Scientist: The target is the UPF0346 protein LBUCD034_1189 from Lentilactobacillus: MHKTFYQYLMTKRNPGSTDPEAEFANNAFYDQSFPKQEDEFDALSKYLEENASYLPTMEIFDSVWKEYQESF

The starting nanobody, numbered sequentially along its chain, is: EVQLVESGGGVVQPGGSLRLSCAASGFTLDGAVLYWYRQAAGIERELIASILFGGYLTYVDSVKGRFTISRDNSENTMYLQMNSLRAEDTGLYYCAKPVDDDDVDDDDFTLKDYWGQGTLVTVSS

Colleague: All the structures and binding outcomes here are computed, not measured.

Scientist: How does D101E, in the binder's CDR3, fare?

Colleague: It ranks about level with the start, which remains the running best. Aspartate only grazes target R13 and F29, while the longer glutamate reaches target P15 and Y30, hydrogen bonding to the tyrosine. Those new contacts bring no evident benefit.

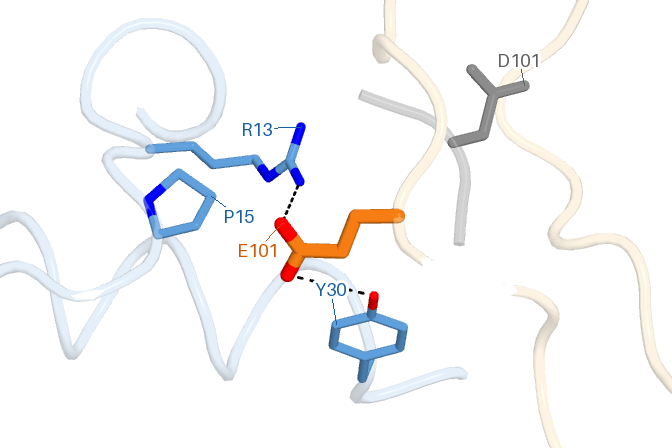
D101E beside target R13, P15 and Y30, with the old side chain gray, the new one orange and target residues blue. Dashes in these pictures mark polar contacts in a single prediction; the description keeps to bonds found in a majority of the models.

Scientist: What about L52I/D102R/F109L, spanning CDR2 and CDR3?

Colleague: That ranks worse. In the running best, binder L52 nestles among target N27, Y30, D31 and Y54, binder F109 meets target Y6 and K36, and binder D102 has no lasting partner. The variant cannot be placed reliably, and no single replacement can be blamed.

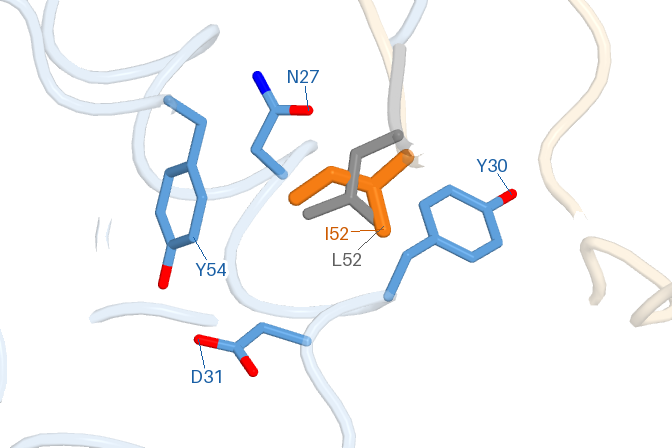
L52I with target N27, Y30, D31 and Y54.

Scientist: And Y56D, in CDR2?

Colleague: It ranks far worse. The tyrosine lies against S53 and Y54 in a target loop. The variant's position is uncertain, but a short, charged side chain probably covers that surface poorly and is costly to remove from water.

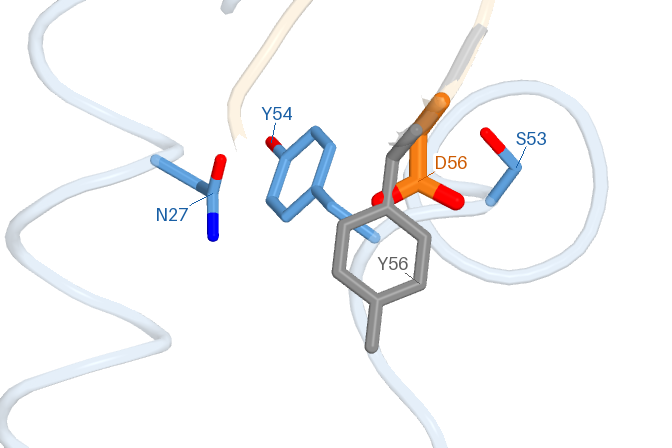
Y56D with target N27, S53 and Y54.

Scientist: What does Y35R do in CDR1?

Colleague: The design ranks worse. Binder Y35 hydrogen bonds to the backbone of target Y30, and both touches and hydrogen bonds to target Q32. No dependable arrangement emerges with arginine, which can donate hydrogen bonds but may lack the ring's rigid fit.

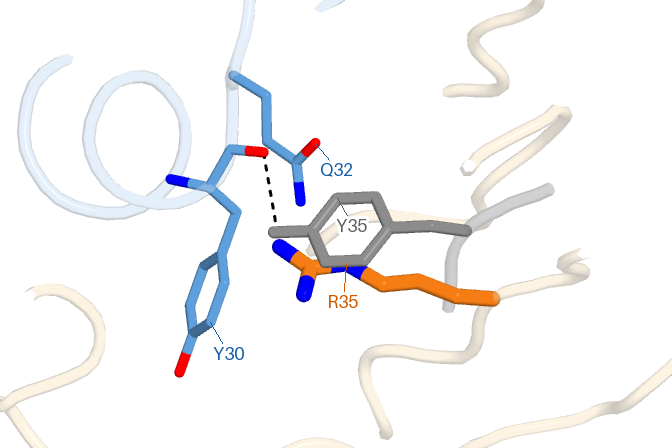
Y35R with target Y30 and Q32.

Scientist: How does L52G come out?

Colleague: Far worse than the running best. Glycine removes the side chain that sits among target N27, Y30, D31 and Y54. The modelled complex is unreliable, though an unfilled space and a looser CDR2 are plausible causes.

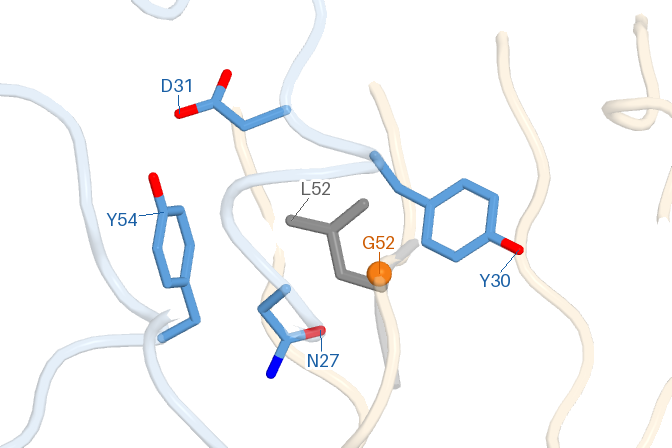
L52G laid onto the earlier design's pose, with target N27, Y30, D31 and Y54.

Scientist: What happens with V33W, in CDR1?

Colleague: This ranks far worse. The compact valine rests against target Y30. Tryptophan leaves the binding geometry unresolved, and its double ring may simply be too large for that spot.

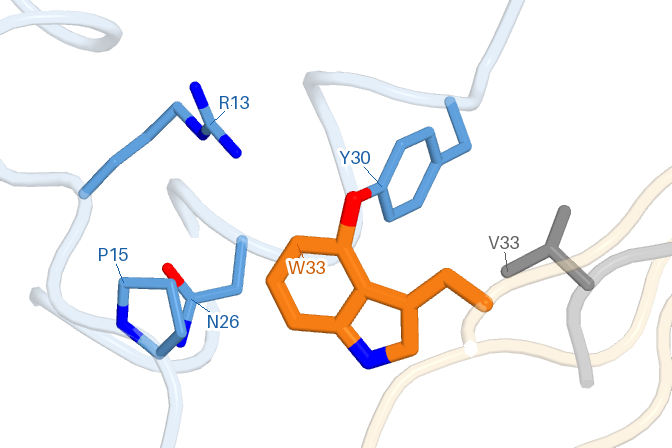
V33W with target R13, P15, N26 and Y30.

Scientist: And F53M, in CDR2?

Colleague: The ranking is essentially unchanged. Methionine keeps phenylalanine's contact with target Y30 and adds target N26, while binder L47 picks up target Q32. The backbone hydrogen bond to target N27 survives too, so an aromatic ring seems optional here.

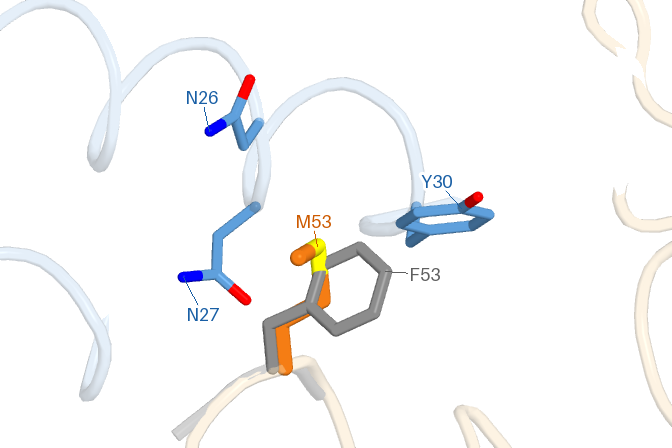
F53M with target N26, N27 and Y30.

Scientist: Where does L52K rank?

Colleague: Far worse, with no trustworthy placement. Leucine provides a branched, nonpolar surface for target Y30 and Y54. Lysine might seem a partner for nearby target D31, but burying its charge probably costs more than any pairing returns.

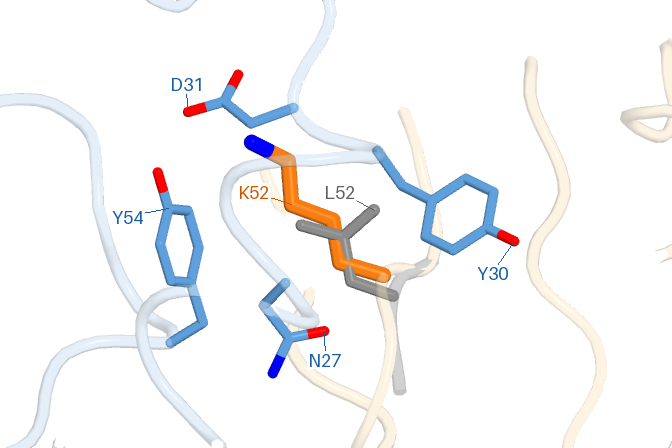
L52K laid onto the earlier design's pose, with target N27, Y30, D31 and Y54.

Scientist: What comes of D106Y, in CDR3?

Colleague: It ranks about the same. Aspartate has no consistent target contact, whereas tyrosine reaches target T11. Touching that residue apparently adds little.

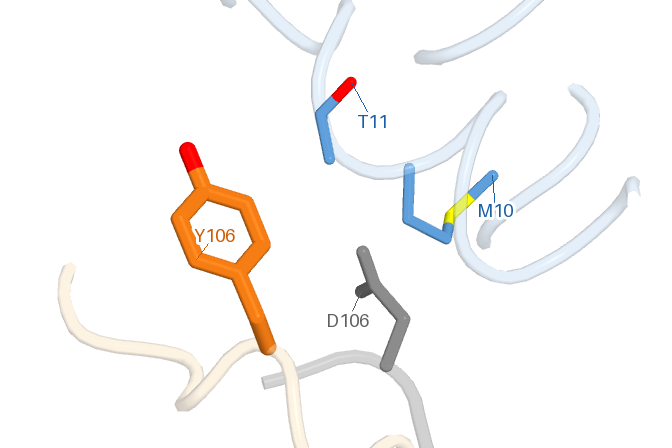
D106Y with target M10 and T11, the old binder laid onto the new pose.

Scientist: How about Y56L?

Colleague: That design ranks worse. Its placement is too doubtful to tell whether tyrosine's contacts with target S53 and Y54 persist. Leucine does less harm than aspartate, suggesting that nonpolar bulk helps but cannot fully stand in for a flat ring.

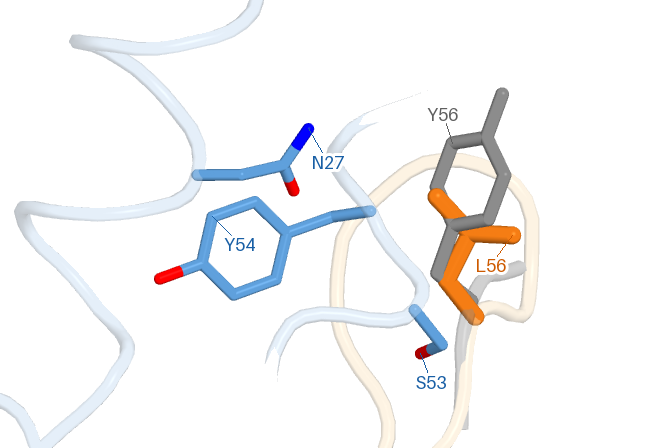
Y56L with target N27, S53 and Y54.

Scientist: And the round with D106L?

Colleague: It comes out roughly even. Neither aspartate nor leucine engages the target consistently. With tyrosine also tolerated, binder position 106 appears to care little about charge or size.

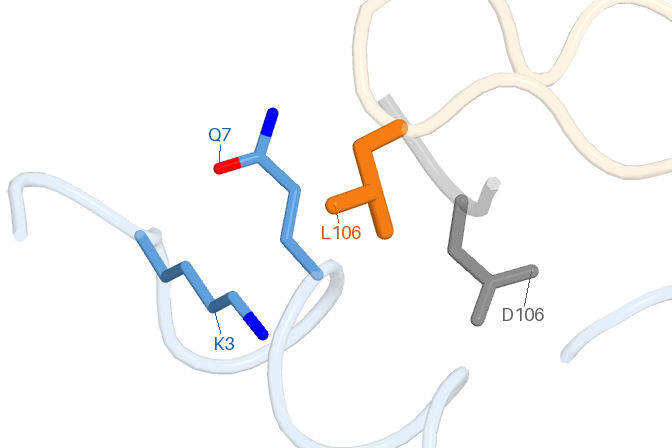
D106L with target K3 and Q7, the old binder laid onto the new pose.

Scientist: What does Y56F give?

Colleague: Much the same ranking. Phenylalanine covers target S53 and Y54 as tyrosine does, and binder L47 gains contact with target Q32. Taken with aspartate and leucine, this suggests that the ring matters and the hydroxyl is dispensable.

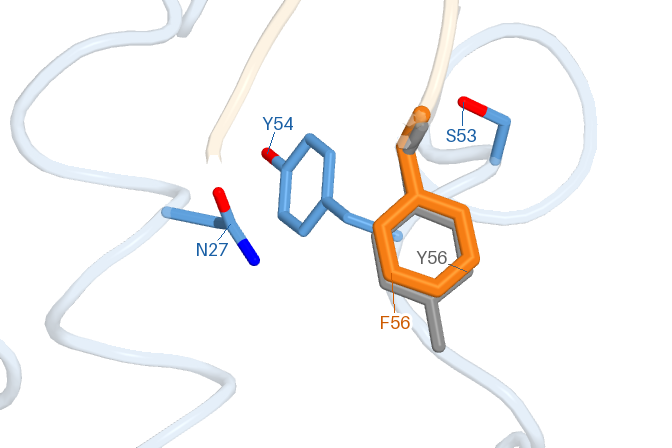
Y56F with target N27, S53 and Y54.

Scientist: How does Y35N/D100L/V104M do, across CDR1 and CDR3?

Colleague: The combination ranks far worse. It removes binder Y35, which bonds to target Y30 and Q32, and binder D100, which hydrogen bonds to target Y30. Binder V104 only brushes target R13. Losing those polar contacts could explain the result, but the new complex is uncertain and the replacements cannot be separated.

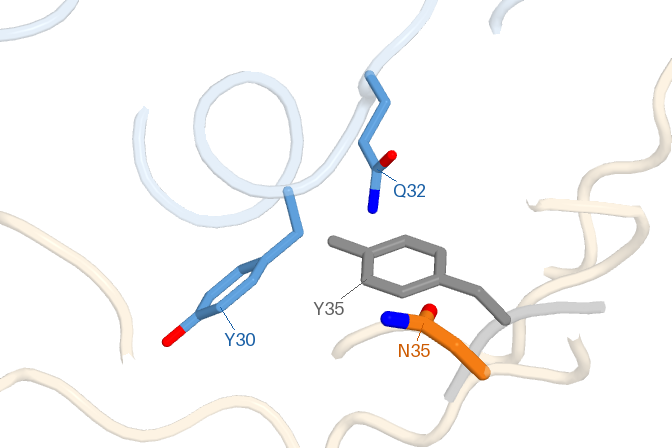
Y35N with target Y30 and Q32.

Scientist: And F109Y, in CDR3?

Colleague: It ranks about even, so the start is still the running best. Phenylalanine touches target Y6 and K36, whereas tyrosine touches target Y6 and M10. Binder F53 also reaches target N26, and binder D102 forms a salt bridge with target R13. Either ring seems acceptable, and the added charge pair brings no net gain.

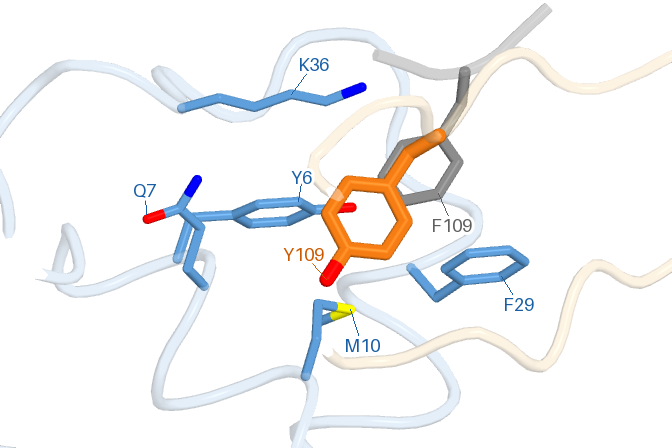
F109Y with target Y6, Q7, M10, F29 and K36.

Scientist: What about D113L, also in CDR3?

Colleague: It ranks far better and becomes the running best. Neither side chain has a lasting contact with the target. Elsewhere, binder L47 meets target Q32, binder F109 meets target Q7, and binder D108 gains a backbone hydrogen bond to target K36. Binder Y35 and Y37 lose their hydrogen bonds to target Q32. These shifts do not clearly explain so large a gain, though removing the charge may change how CDR3 settles.

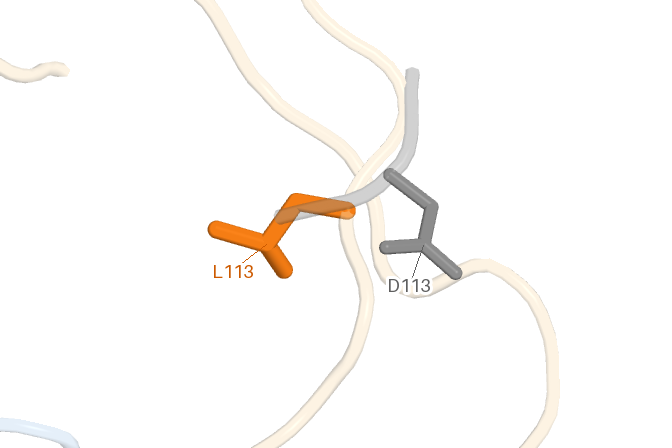
D113L, with no target residue near enough to draw.

Scientist: With L113 carried forward, how does D107N in CDR3 fare?

Colleague: The ranking holds about steady, and the replacement is not kept. Aspartate makes a backbone hydrogen bond to target Q7, which asparagine merely skims. Neither that bond nor the negative charge looks decisive.

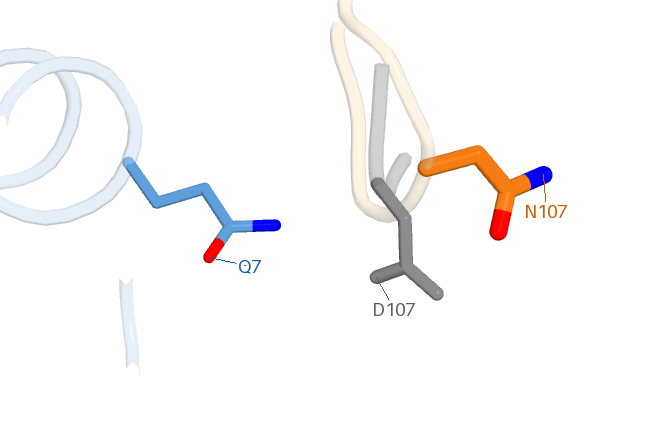
D107N with target Q7.

Scientist: What happens with T58L, in CDR2?

Colleague: This ranks better and joins D113L in the running best. Threonine by now only grazes target N51, S53 and Y54, while leucine sits against target D31 and Y54. Its larger nonpolar side chain probably fills the space beside the tyrosine more fully. Binder Y37 also regains its hydrogen bond to target Q32, and binder L52 and L111 gain contact with target N27 and Q32, respectively.

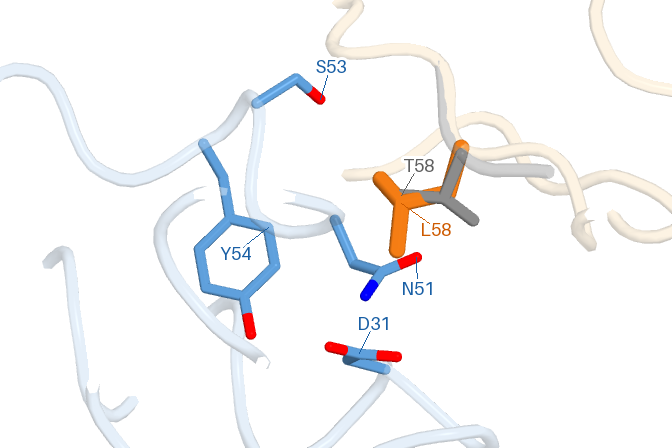
T58L with target D31, N51, S53 and Y54.

Scientist: And F53L/D108W/L111Y, across CDR2 and CDR3?

Colleague: Together they rank better, and all are carried forward. Binder L53 keeps the contact with target Y30 and the backbone hydrogen bond to target N27, adding target N26. Binder W108 retains aspartate's backbone bond to target K36 and spreads across target T4, Q7, K36 and Q37. Binder Y111 touches target F29, Y30 and Q32 as leucine does, and adds a hydrogen bond to that glutamine. Broader coverage and the new bond may both help, but the round isolates neither.

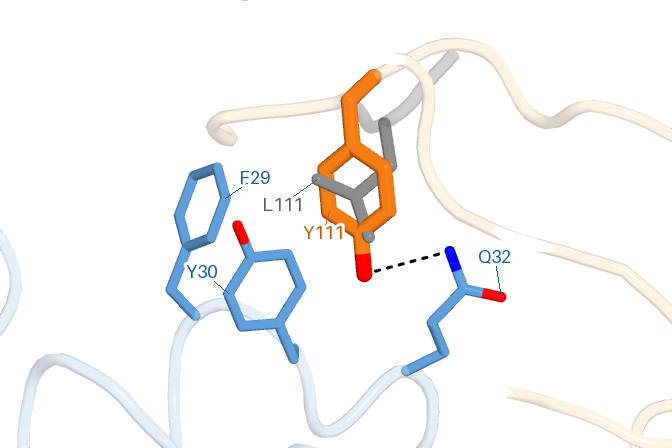
L111Y with target F29, Y30 and Q32.

Scientist: How does P98M, in CDR3, compare?

Colleague: It ranks far worse and is dropped. Methionine touches target Y30, as proline does. Further along the loop, however, binder D107 loses its backbone bond to target Q7, and binder W108 loses its backbone bond to target K36 and its contact with target T4. Binder W108 and F109 gain target Y6 and K36, respectively. Proline's rigid ring may hold CDR3 in a shape that flexible methionine cannot maintain.

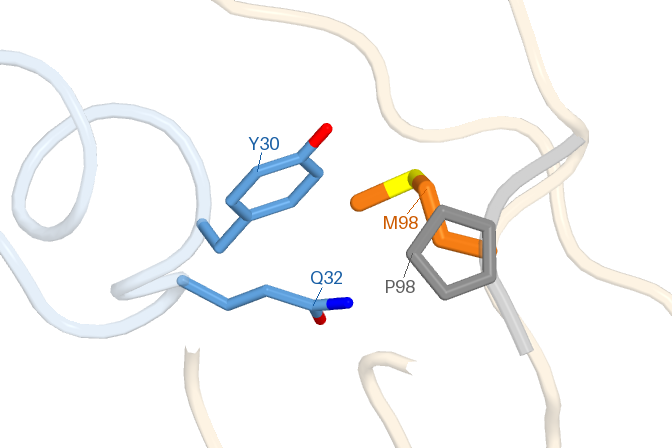
P98M with target Y30 and Q32.

Scientist: Which design ranks best overall?

Colleague: The one carrying F53L/T58L/D108W/L111Y/D113L, which ranks far better than the start and has a confidently predicted interface: EVQLVESGGGVVQPGGSLRLSCAASGFTLDGAVLYWYRQAAGIERELIASILLGGYLLYVDSVKGRFTISRDNSENTMYLQMNSLRAEDTGLYYCAKPVDDDDVDDDWFTYKLYWGQGTLVTVSS

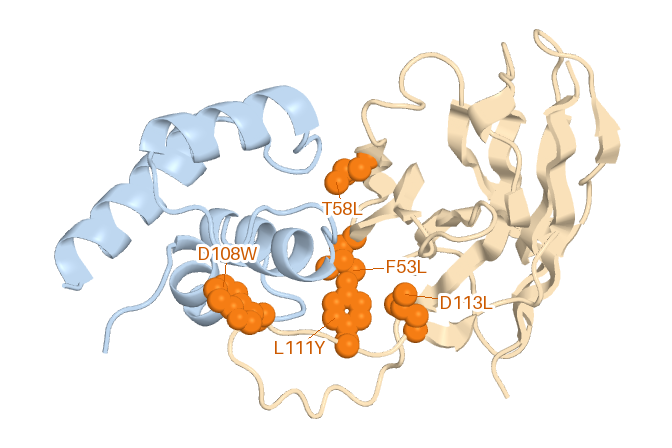
The final complex, with the target pale blue, the binder pale orange and side chains that differ from the start as orange spheres.

Scientist: So what does this target want from a binder?

Colleague: The predictions favor closely fitted nonpolar side chains around target Y30 and Y54. For the first, that means a compact binder V33, a rigid P98 and a hydrophobic residue at 53. For the second, it means an aromatic ring at binder 56 and leucine at 58, with L52 spanning both tyrosines.

Around target Q32, the favored design uses binder Y35, Y37 and Y111, whose hydroxyls can bond to that glutamine or the nearby backbone. Binder W108 and an aromatic residue at 109 cover the patch around target Y6, Q7 and K36, although W108 and Y111 are supported only as a group with L53. Leucine is strongly favored over aspartate at binder 113, even without direct contact.

In the binder, the predictions argue against glycine or lysine at 52, tryptophan at 33, arginine at 35, losing the ring at 56 and methionine at 98. They also give little reason to chase extra contacts from positions 101 or 106.